Designing a minibinder for a beta-lactamase superfamily protein

A surface of beta strands, rich in nonpolar side chains and bordered by charged and polar ones, poses a problem of fit. A partner must shield the oily groups from water without crowding them or stranding a charge. Here the surface belongs to a beta-lactamase superfamily domain-containing protein from Actinomycetes, and the partner is a 63-residue minibinder that meets it with two helices.

Target sequence: MPSDPQDSSVTRVLAGPGFTVSAVAVPHGMMPAVAYRIEAADRAVVVGGDVQSHHPPLAGLARGADLLVHDMALPERDVPHGDLHATPSEVGRTAAAAGARALLLTHVMPELEDEQAAAERLIRSEYDGPVYWAGDLMTVRC

Starting binder: MSFSLGILPDGSLDIDEVAENIKEVLDFYLEAEAKGKDPKKVEKHKKAAEAFFSPFAEYLKNN

A model of the two together, with the target as the first chain:
Amino acid sequence: MPSDPQDSSVTRVLAGPGFTVSAVAVPHGMMPAVAYRIEAADRAVVVGGDVQSHHPPLAGLARGADLLVHDMALPERDVPHGDLHATPSEVGRTAAAAGARALLLTHVMPELEDEQAAAERLIRSEYDGPVYWAGDLMTVRC
Amino acid sequence: MSFSLGILPDGSLDIDEVAENIKEVLDFYLEAEAKGKDPKKVEKHKKAAEAFFSPFAEYLKNN
């Protein structure tokens, strides 16, 4: 189990017919946290976990992913517990370093609810791919 | 214990829900593997994760 964020090793943790799952540990205070890359049908989806910063092994895991799912919890200013969550600039930097084809932002905390436009501008200062917020992705066409 | 794929009525994925389920099913499996002294329990959790990812892989193949 990847649990040491200073260990940059990518581990194949599960494989089956038509899919593989790889993982890397990510920093999140004193808590173990893991990011995952799922490959199937020549596509890759990466779920970044609760990473607290720009973490180069996560960008490596997410290299060329069709979708990077990343927590976007707090604004880019001094807030309580800000050191446990990546800033908007760091999220953008990770997505850009990975070359992710699209970015989905999740787990918005109350401190960010009125500042999403500012966070998105900071993300887009680093990353020029499509950016989606959780809850915004689906247009029902029935 | 099971994890379902969040397919909407139009056949698309609820990608927010799928991403959360991906993390939960894999965290649960890896935690069981790290803590498990019983290979049968670990295999049960592994099978549950595989049961989630087979339909996910099929969805990606067709969409």

Every structure and binding effect described here is computed, not measured. Each round edits the current lead, initially the starting binder, and is compared with it.

Round 1. Q: What does L60W do in the binder's second helix? A: It is predicted to impair binding, and L60 stays. Leucine rests against target R43, while tryptophan also spreads over target I38, E39, A40 and V45. However, binder F56 loses target I38, and binder D16 loses a hydrogen bond to the backbone of target G135. The bulky ring may gain its contacts at the expense of others.

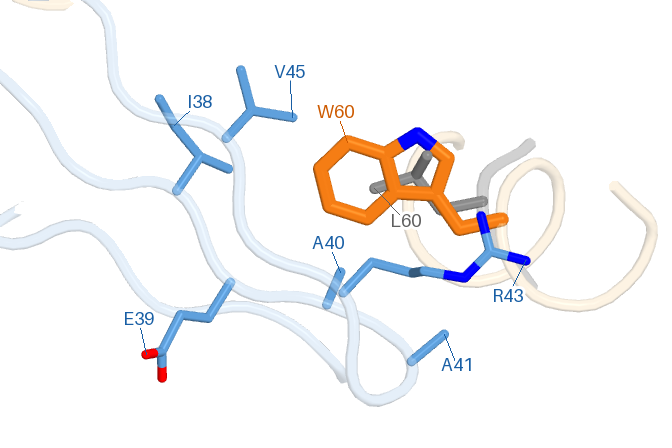
L60W beside target I38, E39, A40, R43 and V45, with the old side chain gray, the new one orange and target residues blue. These views use one predicted model apiece and draw its polar contacts as dashes; the description keeps to bonds found in a majority of the models.

Round 2. Q: How does F53L, in the same helix, fare? A: Predicted affinity rises, and the variant becomes the current lead. Phenylalanine touches target L14, F19, V21 and I38, whereas leucine keeps only F19. Binder I22 also loses target V47, but binder A57 now reaches target F19, and binder L60 meets target A40 and V45. A smaller nonpolar side chain seems to let the end of the helix settle closer.

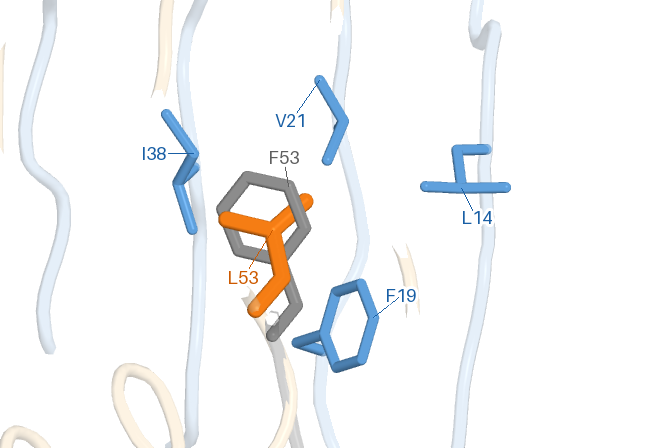
F53L with target L14, F19, V21 and I38.

Round 3. Q: What follows from E20H, K23R, L26V and D27L together in the first helix? A: By the model, this variant is far less likely to bind, and it is dropped. No reliable bound arrangement emerges. In the current lead, E20 and D27 hydrogen-bond to target H107 and Y36 respectively, K23 forms a salt bridge with target D50, and L26 lies against target V21 and Y36. With all of these changed at once, no single edit can be blamed.

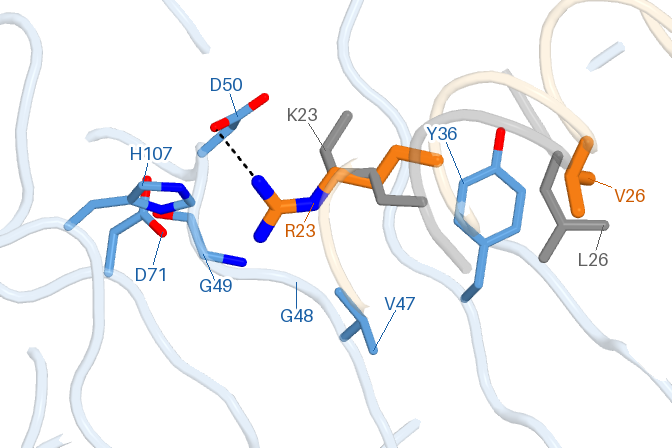
K23R and L26V near target Y36, V47, D50 and H107.

Round 4. Q: Does E50Q, in the second helix, change the prediction? A: Predicted affinity holds about steady, so E50 remains. Both side chains touch target L14. Glutamine's amide, which can donate hydrogen bonds, adds one to the backbone of target A15, without evident benefit.

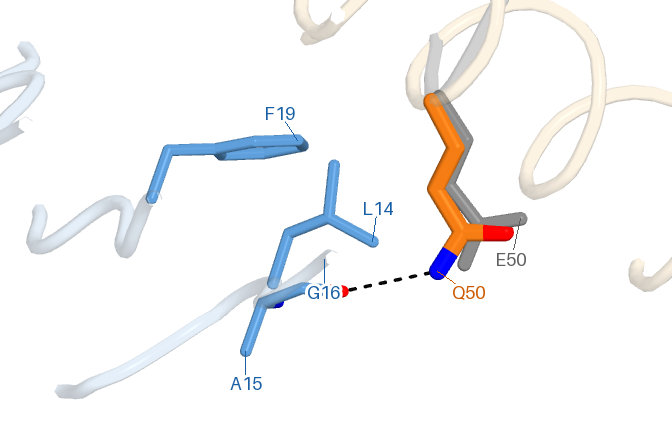
E50Q with target L14, A15, G16 and F19.

Round 5. Q: What is the effect of I15M, early in the first helix? A: The edit is predicted to improve binding and is carried forward. Isoleucine contacts target L67 and L104, and methionine keeps only L67. Nearby, binder D16 gains target T106 and binder A19 gains target V47. Methionine's flexible, unbranched chain may let the helix seat better on these strands.

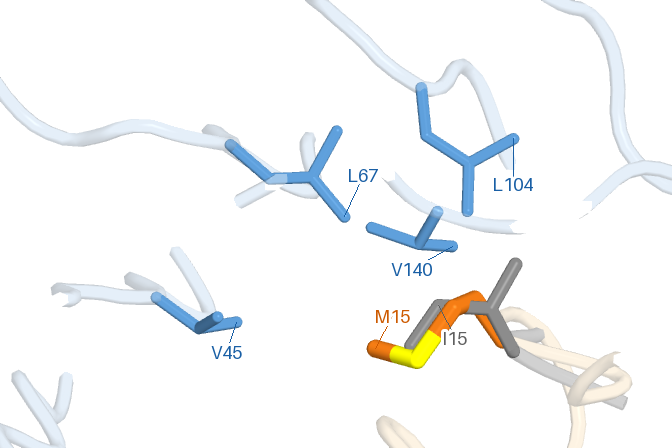
I15M among target V45, L67, L104 and V140.

Round 6. Q: What happens with M15Y and L53T, one in each helix? A: Predicted affinity falls sharply, and the current lead stands. The model cannot place this variant with confidence. Tyrosine may be too bulky where M15 meets target L67, and threonine too short and polar where L53 meets target F19, but the effects cannot be separated.

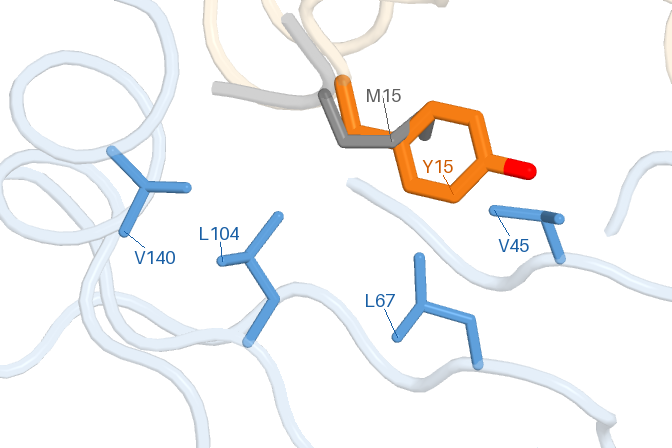
M15Y with target V45, L67, L104 and V140.

Round 7. Q: How does the second helix respond to F56H? A: The model finds the variant much less likely to bind, so F56 is kept. Phenylalanine covers target I38 and V45, while histidine makes no lasting contact. The first helix also rearranges its contacts, with binder M15 trading target L67 for L104 and binder A19 losing target V47. A smaller, polar ring appears to be a poor cover for this oily patch.

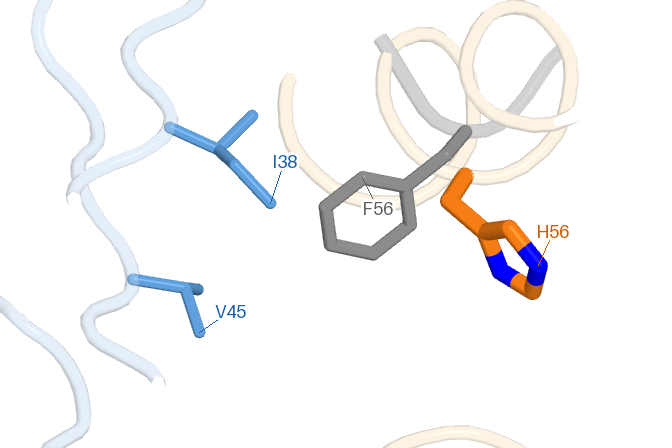
F56H beside target I38 and V45.

Round 8. Q: What does E20S do in the first helix? A: Predicted binding is essentially unchanged, and E20 stays. Serine gives up glutamate's hydrogen bond to target H107, while the backbone of binder D10 gains one to target R141. Either the H107 bond contributes little or the new bond offsets its loss.

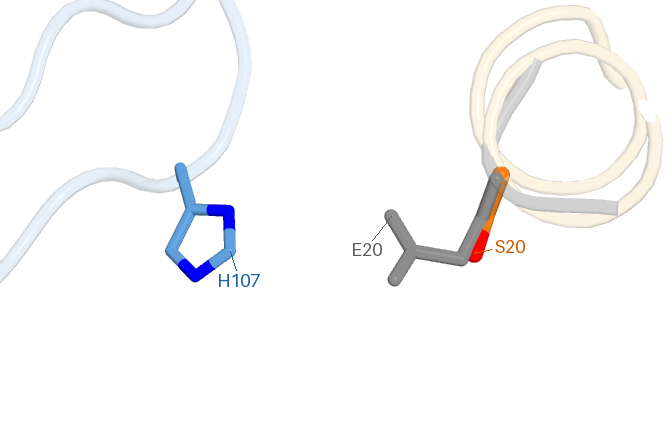
E20S and target H107.

Round 9. Q: What comes of combining D16A, E20D, K41E and E50Q? A: This variant is more likely to bind, by the model, and all four edits enter the current lead. A16 keeps target A134 but loses T106, and D20 preserves the hydrogen bond to target H107. Position 41 stays off the interface, and Q50 again bonds to the backbone of target A15. Binder M15, K23 and L53 gain target L104, V47 and I38 respectively, suggesting a closer fit. E50Q alone made little difference, and the other edits are not isolated.

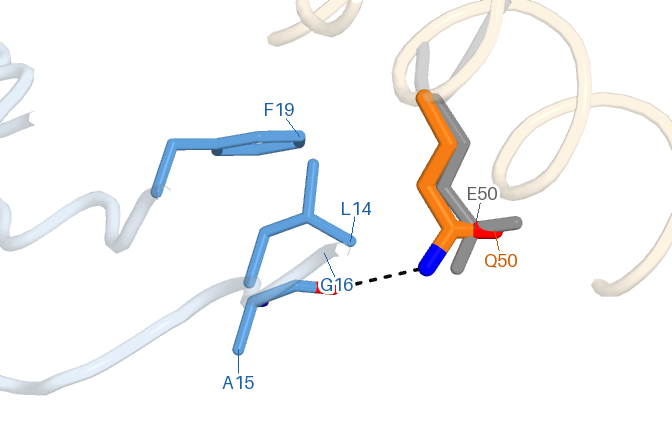
E50Q with target L14, A15, G16 and F19.

Round 10. Q: What about M1Q at the binder's N-terminus, with P55D in the second helix? A: Predicted affinity rises, and both edits are adopted. Neither position holds a stable target contact before or after. Binder S12, M15 and Q50 gain target T139, V140 and F19 respectively, while binder M15 loses target L104 and binder L60 loses target A40 and V45. Replacing proline could regularize the helix, but the contacts do not explain the gain or show which edit supplies it.

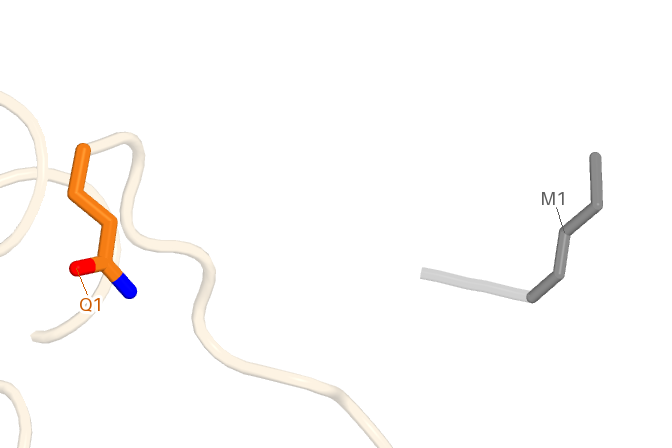
M1Q, with the old binder laid onto the new pose and no target residue close enough to draw.

Round 11. Q: Does K40A, in the second helix, matter? A: The variant is about as likely to bind, by the model, and is not taken up. Neither lysine nor alanine engages the target consistently, so removing this charge appears to leave the interface undisturbed.

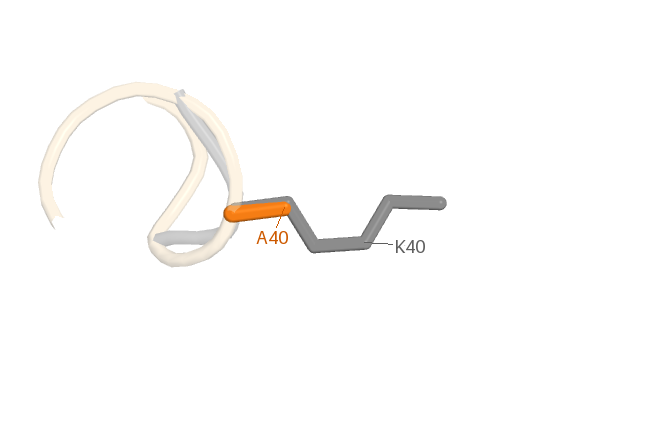
K40A, with no target residue close enough to draw.

Round 12. Q: How does the binder fare with L8F in its opening loop, plus M15E, A19P and L26A in the first helix? A: The set is predicted to impair binding severely and is discarded. No dependable complex is found. L8 only grazes target T139, but M15 sits against target L67 and V140, A19 against V47 and V69, and L26 against V21 and Y36. A charge among oily groups, a helix-disrupting proline and a shortened side chain are all plausible causes.

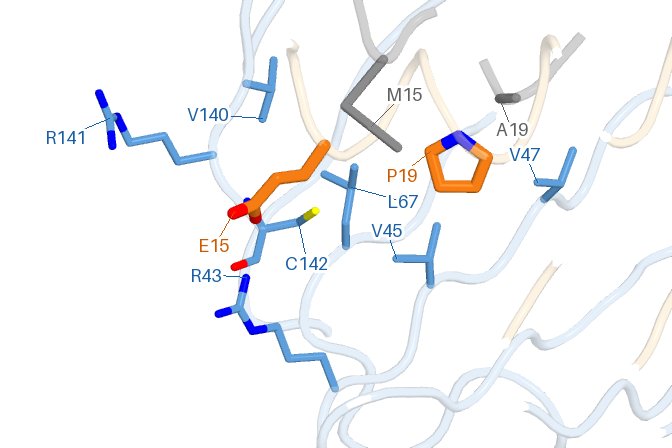
M15E and A19P, laid onto the earlier design's pose, near target V45, V47, L67 and V140.

Round 13. Q: What does S54A do in the second helix? A: Predicted affinity hardly moves, and S54 is retained. Both small side chains just brush target P17 and F19, so the serine hydroxyl seems to contribute little.

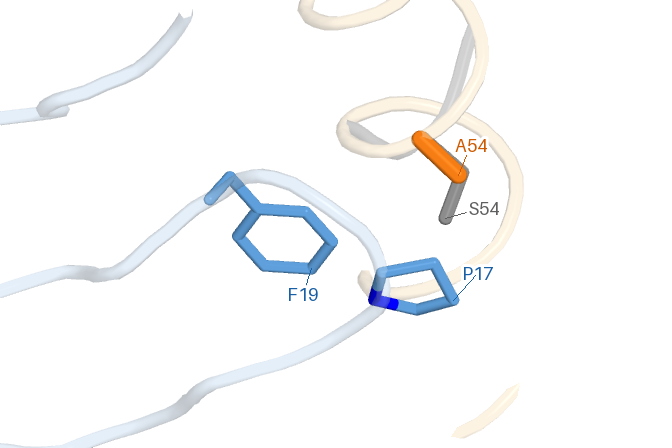
S54A beside target P17 and F19.

Round 14. Q: And S54I at the same position? A: The model sees no clear change in binding, leaving the current lead in place. Isoleucine makes fuller contact with target P17 and F19, and binder L60 gains target C142, but binder A57 loses target F19. These changes may cancel out.

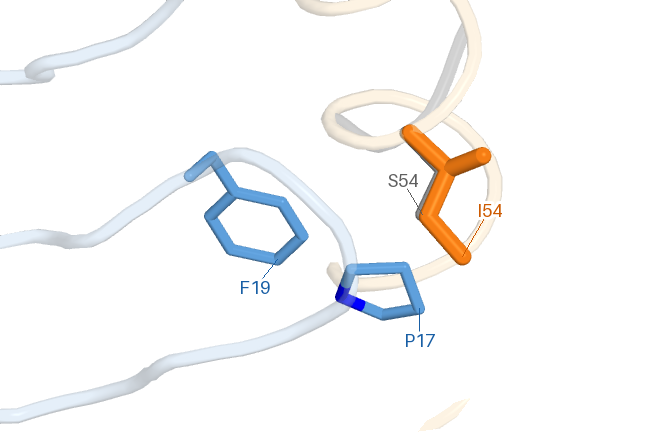
S54I beside target P17 and F19.

Round 15. Q: What results from D14N in the opening loop, A19K and L30N in the first helix, and S54A in the second? A: Predicted affinity falls steeply, and none is kept. N14 hydrogen-bonds to the backbone of target D136. K19 retains target V47 and V69, adds T106 and forms a salt bridge with D71. N30 keeps target M1 but loses V13, and exchanges nonpolar contact with Y36 for a hydrogen bond. Binder M15 also loses target L67. S54A alone was neutral, so suspicion falls on the other edits. Burying polar groups at 19 and 30 may cost more than their new bonds repay.

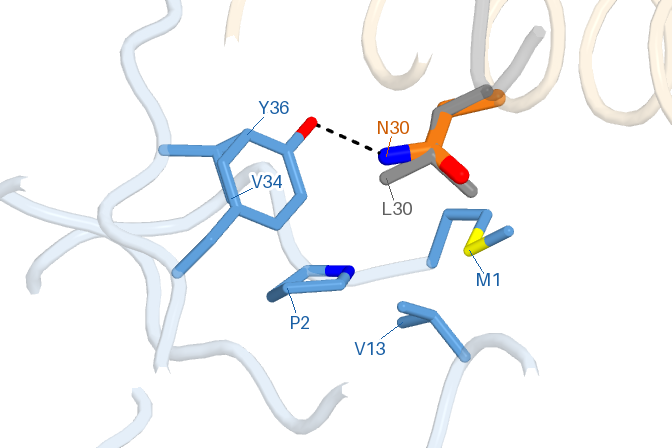
L30N with target M1, V13, V34 and Y36.

Round 16. Q: What does L8Y do in the opening loop? A: It leaves predicted binding much the same, and L8 stays. Leucine skims target T139, while tyrosine leans on target L137. This peripheral contact appears to add little.

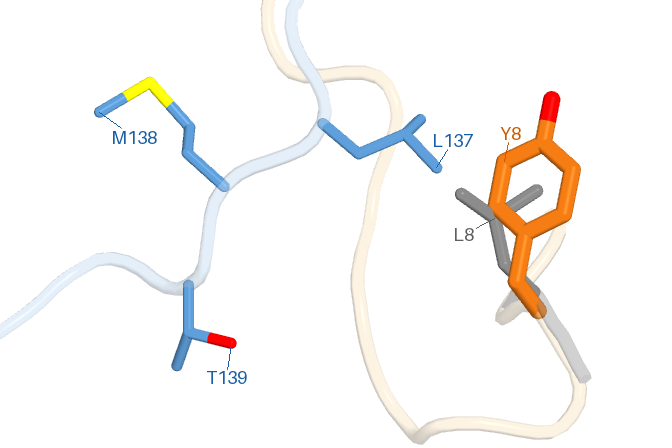
L8Y near target L137, M138 and T139.

Round 17. Q: How does S54N fare in the second helix? A: Predicted affinity is about level, so the current lead is unchanged. Like serine, asparagine only brushes target P17 and F19, although binder Q50 loses target F19. Position 54 seems to tolerate polar and nonpolar side chains alike.

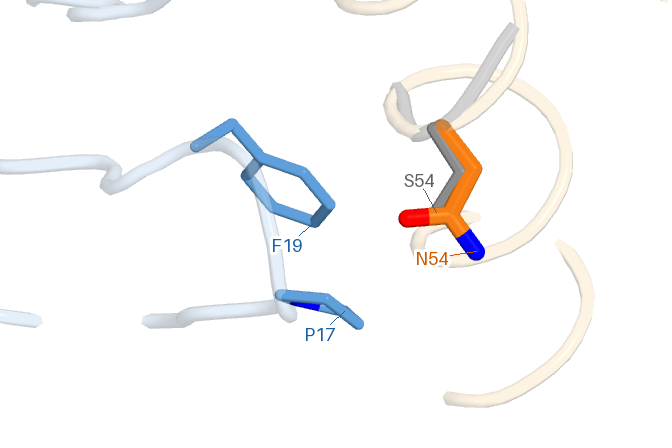
S54N beside target P17 and F19.

The best design overall comes from round 10 and carries M1Q, I15M, D16A, E20D, K41E, E50Q, F53L and P55D. Its interface is modelled with confidence, and it is predicted to bind far better than the starting binder.

Final binder: QSFSLGILPDGSLDMAEVADNIKEVLDFYLEAEAKGKDPKEVEKHKKAAQAFLSDFAEYLKNN

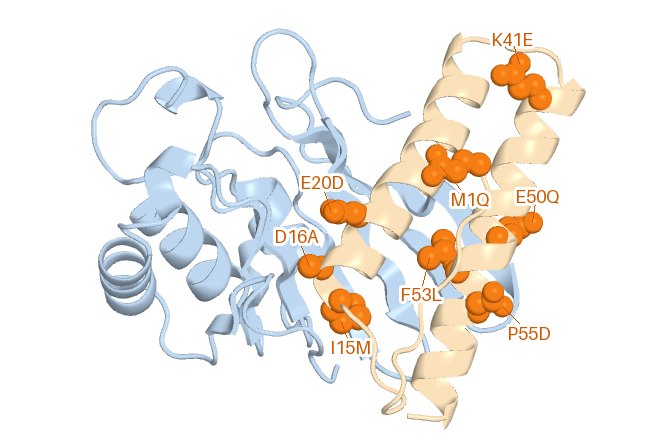
The whole final complex, with the target pale blue, the binder pale orange and side chains that differ from the start as orange spheres.

For this target, the predictions favor well-fitted nonpolar side chains over the strands. Single edits support flexible methionine at binder position 15, against target L67 and V140; leucine at 53, against target F19 and I38; and phenylalanine at 56, over target I38 and V45. Evidence from combined edits is less direct, but it favors keeping small A19 against target V47 and V69, and leucines at 26 and 30 around target Y36.

The favored design also keeps binder K23 paired with target D50 and binder D27 bonded to target Y36, though neither is tested alone. Binder positions 8, 20, 40, 50 and 54 accept the single edits tried with little predicted effect. The predictions argue against tryptophan at 60, histidine at 56 and, more tentatively, polar or charged residues at 15, 19, 30 and 53 or proline at 19. An added contact or hydrogen bond does not by itself raise predicted affinity, and how the neighboring residues settle seems to matter as much.